Researcher: The target is Protein BPS1, chloroplastic-like, from Malvaceae, possibly just one domain of it: MSRPQEPHRPFFHFGNLFRNISPKGSQLSPRLLSLLNAFEATLSERLQKLVPKDKDDILSLSWMKLAMESVSEIHCDIKNLITELELPVTDWDEKWIDLYLDISVKLLDISIAFTSELARLSQGHLLLQCVLHKLESNSPDQFMRSCSLLDSWRQHIGSKNPRVETCLPILDNLVESLNLPKVKNSAKGKVLMRAMLGAKVATAYICSVFAAAFSGSGKNLLDLTVPDTLPWAQVFSHVQTTVNAEIRNIFSCGKYTVLRELDSVDGSVKKLYPLLQDGLGPIEGESFKNSVSDSVEPL

The starting design is an 80-residue minibinder: MRLEDIFIEIFLLRLLVYDVVIRLARRLGGVDIREIRRIVEDAFDDSRDPDSAEDILADIIRELLRRSRSRRRRRRRRRR

Co-folded model of the target and the binder:
């Protein structure tokens, strides 16, 4: 019986930076306003691409790839903005460097956990490829060996990855760091800090989705509230609401994985296993071998 | 789409983070960029454990954070 999944609801600390940066305000030169508007418009476009096409798109491998690509693109946009702002040395006391380096460390630590889980899933994929190869022989001896490999696969997929478990506190720390320090009397610093907020929110959310998918738990899934005065706020809220609703639905059904392609393989394996145990003809096994192969291929 | 495509995206993200960190280290000064780059490239060129390479990079970033904070403390003392 699955337990209800509760979202995280961190408080955003809305510092003076948000209230002092406005597209209509005279606080920014036309150049700085143009840079800020371009960054936030691009961020909105990147988030729009993450709006799922349908329920089946959510947590497909295709959507997961697009989400991680979006994180990279957003951080590239921050890099370009840092360059375009030409911040003087005196602005180094605005703490934006410490903020970016802190996010970078956390992101790298989290990515180690994600890479470890992907490697673990790839090992499971190799086990399934071995099963498919053995099933091609249509030998009763190879059918029995395939059952052993499927047992290994079930145990492998059902185990928890300690690396994923250790990254969850790091994700919590990333969320806690969403509170921006105050920026004194630097228009360029204010622009960068507002852009950094957008990058951090998107990064933290996407990482929480990956963490939920890999941990099999919605416990750390973020449910962030951002000021509606930000041009990207509505599309972000739409992505978050849509994706979170489906993840909670999946976990309420008691599934151990939210990856669409892996769930499909699990279903095919459950149908194939008793046929192999019973030794019921290669003809019946051939039909289900093709079904398993079709399910494994997208992996 | 395959699991490998997600591996590739995470790898590209790591390379982007490396580039930004190196650029920031140059602006902080007093950091041997060639040594940092060589360490990172060695960690990715060999048959080294990829997790070890990422731990090394995280340690480099933590050291850059420490040096940045130390420089701000020294600048504040000189202004008093």
């Amino acid at each position: 019986m699955s337990r209800p999944q509760e979202p995280h609801r961190p408080f955003f600390h809305f510092g003076n930076l948000f209230r002092n940066i406005s597209p209509k305000g005279s606080q920014l030169s036309p150049r700085l306003l143009s840079l800020l508007n371009a960054f936030e418009a691009t961020l909105s476009e990147r988030l729009q691409k993450l709006v799922p096409k349908d329920k089946d798109d959510i947590l497909s491998l295709s959507w997961m790839k697009l989400a991680m690509e979006s994180v990279s693109e957003i951080h590239c946009d921050i890099k370009n903005l840092i360059t375009e702002l030409e911040l003087p040395v005196t602005d180094w006391d605005e703490k934006w460097i410490d903020l970016y380096l802190d996010i970078s460390v956390k992101l790298l630590d989290i990515s180690i956990a994600f890479t470890s889980e992907l490697a673990r899933l790839s090992q499971g994929h190799l086990l399934l490829q071995c099963v498919l190869h053995k099933l091609e022989s249509n030998s009763p001896d190879q059918f029995m060996r395939s059952c052993s490999l499927l047992d290994s696969w079930r145990q492998h997929i059902g185990s928890k990855n300690p690396r994923v478990e250790t990254c969850l506190p790091i994700l919590d720390n990333l969320v806690e760091s969403l509170n921006l320090p105050k920026v004194k009397n630097s228009a360029k610093g204010k622009v960068l800090m507002r852009a950094m907020l957008g990058a951090k929110v998107a990064t933290a959310y996407i990482c929480s989705v990956f963490a939920a998918a890999f941990s099999g738990s919605g416990k750390n899934l973020l449910d962030l509230t951002v000021p509606d005065t930000l041009p990207w706020a509505q599309v972000f809220s739409h992505v978050q609401t849509t994706v979170n609703a489906e993840i909670r639905n999946i976990f309420s059904c008691g599934k151990y994985t939210v990856l669409r392609e892996l769930d499909s393989v699990d279903g095919s394996v459950k149908k194939l296993y008793p046929l192999l145990q019973d030794g019921l003809g290669p003809i019946e096994g051939e039909s289900f071998k093709n079904s398993v192969s079709d399910s494994v291929e997208p992996l | 789409m395959r699991l490998e495509d997600i591996f590739i995206e995470i790898f590209l993200l790591r390379l982007l983070v490396y580039d930004v960190v190196i650029r920031l280290a140059r602006r902080l000064g007093g950091v041997d960029i060639r040594e940092i780059r060589r360490i990172v490239e060695d960690a990715f060129d060999d048959s080294r454990d990829p997790d070890s390479a990422e731990d090394i990079l995280a340690d480099i970033i933590r050291e850059l954070l420490r040096r940045s904070r130390s420089r701000r403390r020294r600048r504040r003392r000189r202004r008093r």

How does it sit?

Modeller: Its first helix lies along a largely helical face of the target, from target Leu61 and Leu118, past Met68 and Leu107, to Trp96 and Tyr100. Its third helix runs alongside, forming salt bridges with target Asp98 and Asp109. Every structure and outcome here is computed, with no affinity measured.

Researcher: Rate Arg27Lys+Leu28Arg in the binder: helps, hurts, or neutral?

Modeller: Neutral, by prediction. Lys27 loses arginine's hydrogen bond to the target's Leu87 backbone and trades contact with Trp92 for Val89. Arg28 still touches target Ile97 and adds a salt bridge to Asp98. Gains and losses may cancel, and the starting sequence remains the working design.

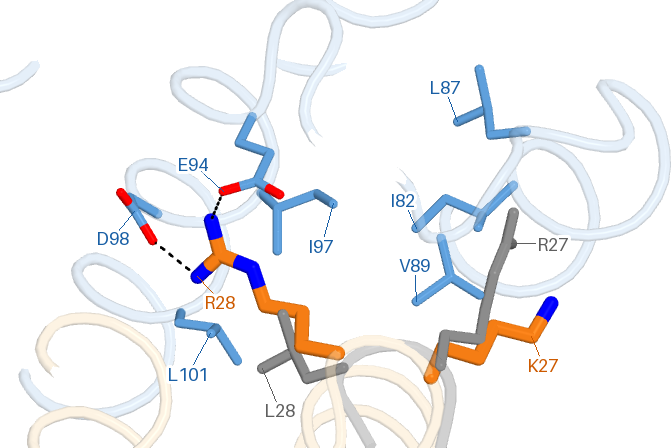
Arg27Lys+Leu28Arg near target Leu87, Val89, Ile97 and Asp98, with old side chains gray, new ones orange and target residues blue. Only one of the repeated predictions is pictured each time, with dashes for its possible hydrogen bonds; a bond that most other predictions lack is treated as absent in the text.

Researcher: Tell me plainly whether Ile6Glu+Phe7Met+Glu9Tyr+Arg72Leu helps or harms binding.

Modeller: It is predicted to harm it, and is dropped. The mutant has no reliable placement, so its contacts are unknown. Previously, binder Ile6 sat against target Leu61, Met64 and Leu118, an unwelcoming spot for a charge. The salt bridges from binder Glu9 and Arg72 also go, so blame cannot be assigned.

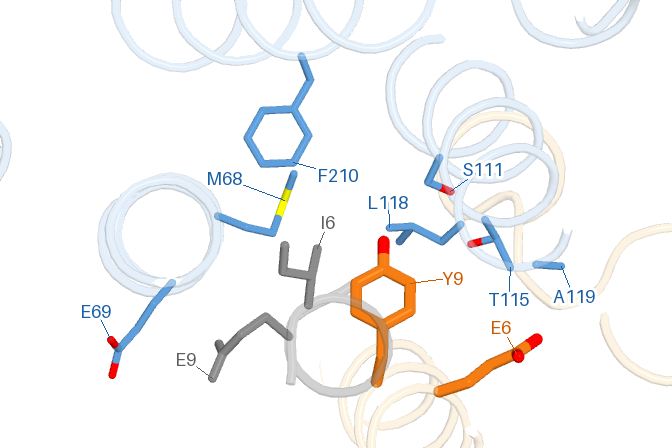
Ile6Glu and Glu9Tyr, laid onto the earlier pose, near target Met68, Glu69 and Leu118.

Researcher: Could Arg14Leu+Asp19Glu give the binder a tighter hold?

Modeller: No, the modelled hold stays similar, so neither is kept. Leu14 gives up hydrogen bonds to target Ser111 and Thr115 but still touches Leu108 and Ser111. Glu19 preserves the salt bridge to target Lys79. Those hydrogen bonds seem dispensable.

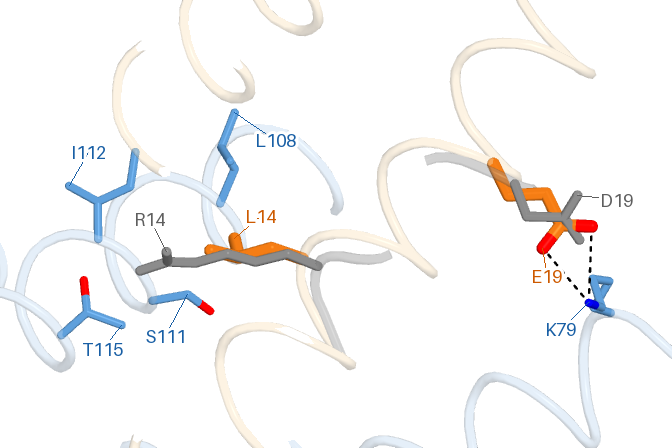
Arg14Leu+Asp19Glu with target Lys79, Leu108, Ser111 and Thr115.

Researcher: Does the Asp5Met+Arg69Asn mutant lose affinity?

Modeller: Yes, predicted affinity is lost, and we discard it. Binder Asp5 rested against target Lys65, while Arg69 only grazed target Asp98. Both substitutions remove a charge near an opposite one, but such light contacts hardly explain the result, and the mutant cannot be placed with confidence.

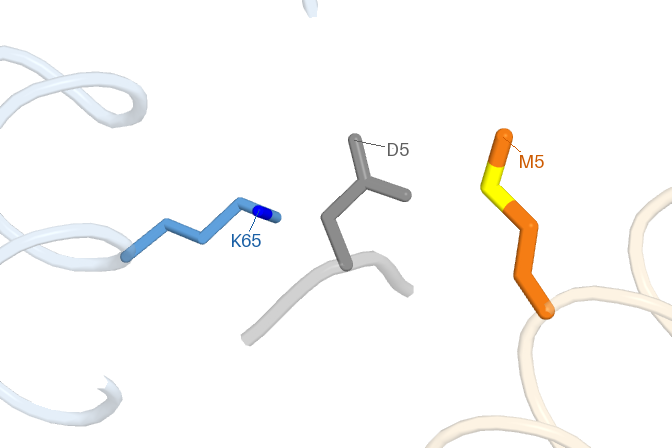
Asp5Met, laid onto the earlier pose, beside target Lys65.

Researcher: Would Leu3Phe+Phe7Ile+Leu13Phe+Arg23Tyr help or hurt the interaction?

Modeller: Help, the prediction says, and this becomes the working design. Where Leu3 packed only against target Leu121, Phe3 also reaches Leu61, Leu118 and Leu262. Phe13 adds target Met68 and His75 to leucine's contacts, and Ile7 retains phenylalanine's partners. Tyr23 removes a positive charge beside target Lys79. Fuller hydrophobic packing and less repulsion are plausible causes, though no substitution is isolated.

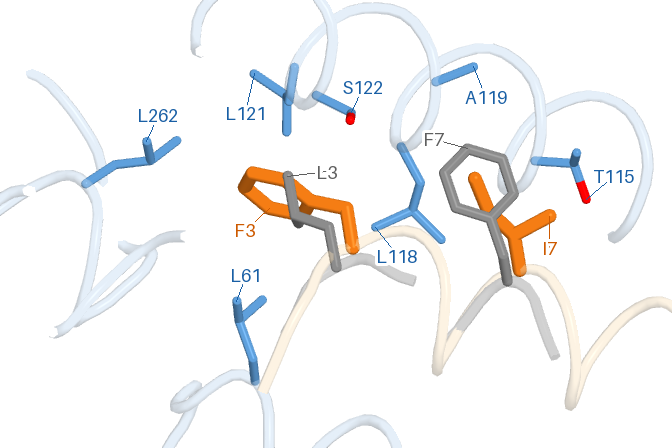
Leu3Phe and Phe7Ile among target Leu61, Thr115, Leu118, Leu121 and Leu262.

Researcher: How would you rate Leu28Tyr+Pro50Asp?

Modeller: It helps in the model, and both are carried forward. Leu28 was only brushing target Trp92. Tyr28 nestles among target Leu87, Val89, Trp92, Trp96 and Ile97 and hydrogen-bonds to the Leu87 backbone, which binder Arg27 releases. Tyrosine suits a nonpolar patch with an exposed backbone group. It is the likelier contributor, since binder position 50 makes no lasting contact either way.

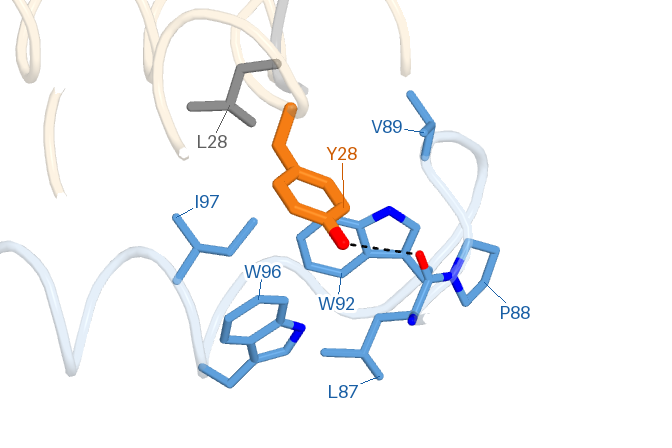
Leu28Tyr with target Leu87, Val89, Trp92, Trp96 and Ile97.

Researcher: Plainly, does Met1Gly+Arg14Leu help or harm?

Modeller: It helps predicted binding, and both join the working design. Gly1 sheds methionine's contacts with target Leu61, Ser62 and Lys65, and binder Arg2 now meets Leu61. Leu14 again exchanges hydrogen bonds for simple packing against target Leu108 and Ser111. Arg14Leu was part of a neutral pair earlier, so the trimmed terminus or the changed background may matter; the contacts don't settle it.

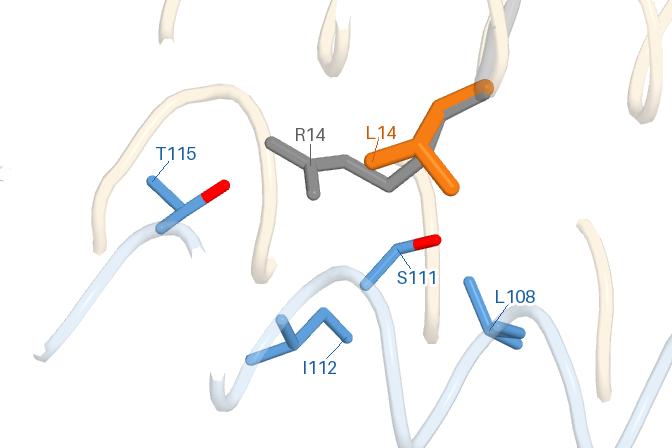
Arg14Leu beside target Leu108, Ser111 and Thr115.

Researcher: Could Val20Thr+Leu65Ile tighten the hold?

Modeller: Yes, a tighter hold is expected, and we keep both. Binder position 20 still touches target Lys79 and Tyr100, and position 65 still touches Leu101 and Val105. Threonine's hydroxyl may suit those partly polar neighbours, and binder Phe3 regains target Leu118, but the contacts offer no clear explanation.

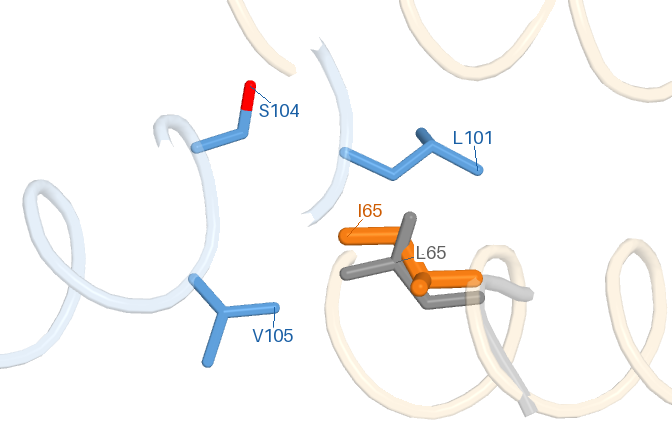
Leu65Ile with target Leu101, Ser104 and Val105.

Researcher: Does Arg2Gly+Arg79Ala cost affinity?

Modeller: No, computed affinity is preserved, and the working design stands. Gly2 loses arginine's contact with target Leu61 and its salt bridge to Glu261, but keeps the backbone hydrogen bond to Leu299 and adds one to Pro298. Binder Ala79 lets go of target Trp92. Neither arginine side chain appears essential.

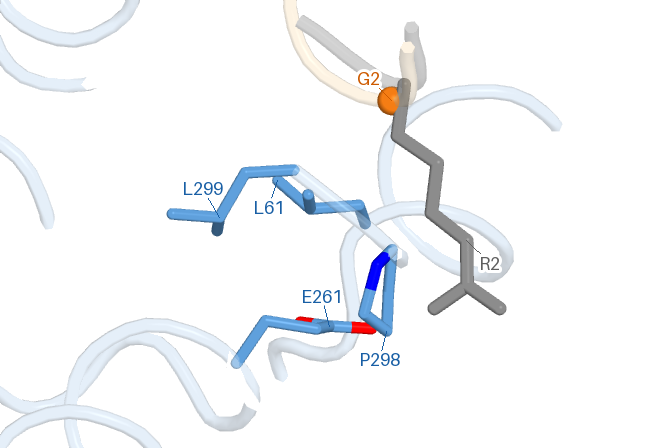
Arg2Gly near target Leu61, Glu261, Pro298 and Leu299.

Researcher: Would Glu4Tyr+Asp19Gln help or hurt?

Modeller: Neither, really, in the prediction, so we leave them out. Tyr4 leans on target Ser122 instead of hydrogen-bonding to it. Gln19 replaces the salt bridge to target Lys79 with a hydrogen bond. Each keeps its partner, which may explain the tolerance.

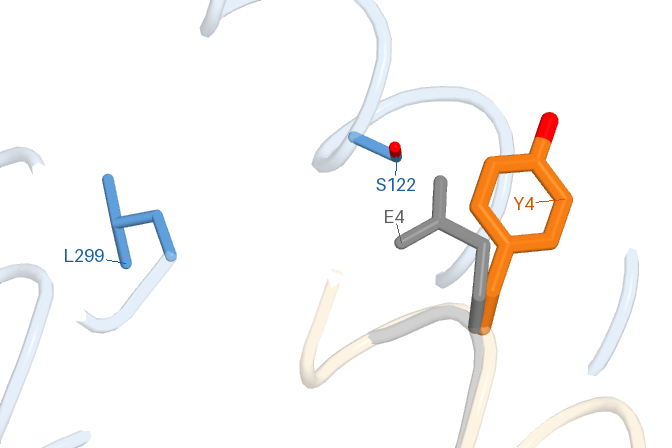
Glu4Tyr near target Ser122 and Leu299.

Researcher: Rate Leu16Trp+Tyr28Leu.

Modeller: It hurts predicted binding and is set aside. Leu16 touched target Ser72, His75 and Cys76, whereas Trp16 keeps only Cys76, perhaps being too bulky to settle there. Leu28 retains target Val89 and Ile97 but loses Trp96 and the Leu87 hydrogen bond. That fits the earlier gain with tyrosine, though either substitution could be responsible.

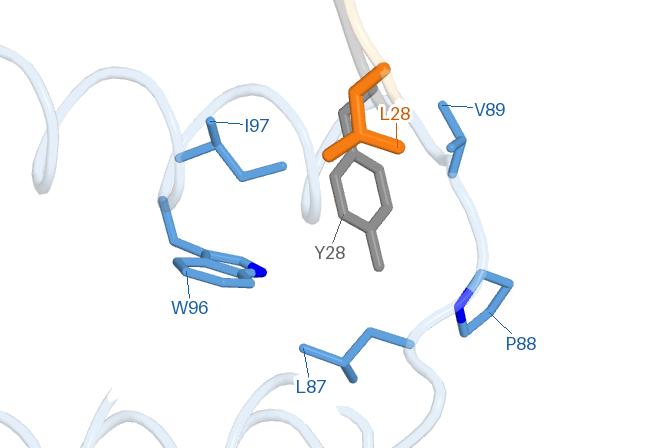
Tyr28Leu with target Leu87, Val89, Trp96 and Ile97.

Researcher: Tell me whether Glu9Leu+Leu24Ala+Ala58Arg+Arg69Phe helps or harms.

Modeller: It harms modelled binding severely, so none is kept. Ala24 is too short to maintain leucine's contact with target Trp96 and Tyr100, and Phe69 forfeits a salt bridge to target Asp102. Leu9 keeps its neighbours while removing repulsion with target Glu69, and Arg58 gains a bridge to target Asp109. Those apparent benefits don't compensate. I suspect the gap at binder position 24, although Phe3 also loses target Leu118 and Leu262.

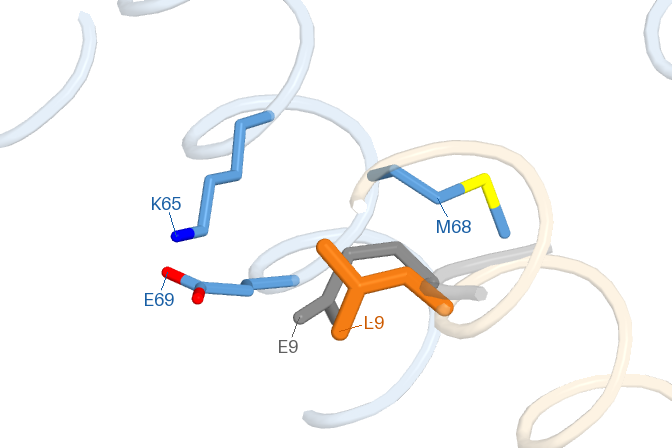
Glu9Leu beside target Lys65, Met68 and Glu69.

Researcher: Could Glu4His+Ile10Phe+Phe13Ser+Val17Glu give a tighter hold?

Modeller: No, the predicted hold is far looser, and we reject it. Phe13 lay against target Met68, Val71, Ser72, His75 and Leu107; Ser13 scarcely reaches the surface. Glu17 hydrogen-bonds to target Ser104 but puts a charge against Leu108, which valine only skimmed. His4 loses the bond to target Ser122. Phe10 extends to target Leu118 and Phe210, but making the interface's centre more polar probably outweighs that.

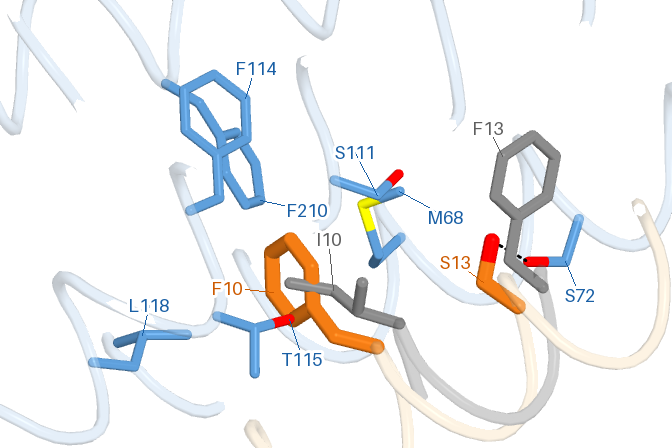
Ile10Phe and Phe13Ser among target Met68, Ser72, Phe114, Leu118 and Phe210.

Researcher: Does the Leu16Ile+Ser68Tyr mutant lose affinity?

Modeller: No, it gains predicted affinity and becomes the working design. Ile16 keeps leucine's contacts with target Ser72, His75 and Cys76. Ser68 hardly reached target Leu101, whereas Tyr68 covers both Leu101 and Ile97. Burying that nonpolar patch is a reasonable explanation, though the pair is not separated.

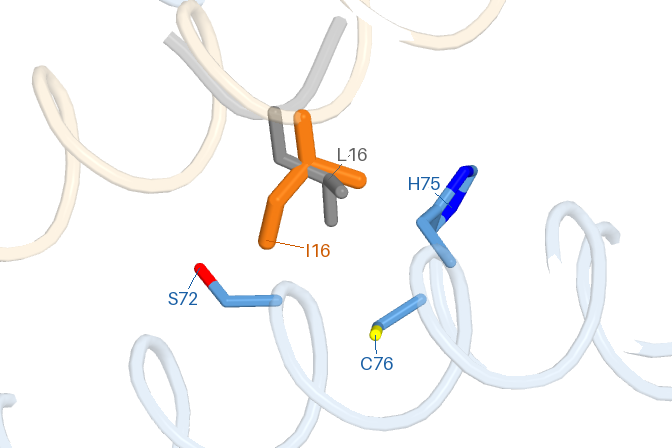
Leu16Ile with target Ser72, His75 and Cys76.

Researcher: Which design is best overall?

Modeller: That one, with a confidently modelled interface and predicted binding far better than the start: GRFEDIIIEIFLFLLIVYDTVIYLARRYGGVDIREIRRIVEDAFDDSRDDDSAEDILADIIRELIRRYRSRRRRRRRRRR

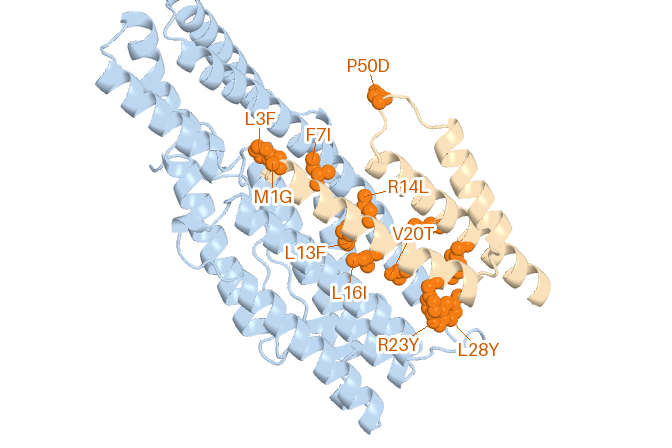
The final complex, with the target pale blue, the binder pale orange and side chains that differ from the start as orange spheres.

Researcher: What does this target want from a binder?

Modeller: The predictions favor a hydrophobic stripe along the binder's first helix. That means Phe3 among target Leu61, Leu121 and Leu262, aliphatic residues at 6, 7 and 10, and Phe13 against target Met68 and Leu107. Further along, they favor a medium branched side chain at 16, Leu24 against target Trp96 and Tyr100, and Tyr28 reaching the target's Leu87 backbone. The third helix adds Tyr68 over target Ile97 and Leu101, with arginines at 62, 69 and 72 facing target aspartates.

Binder positions 2, 4, 14 and 19 look tolerant. Avoid charges at 6 or 17, small residues at 13 or 24, tryptophan at 16, and stripping the charges at 5 and 69. Each warning comes from a mutant with several substitutions, so it remains an inference.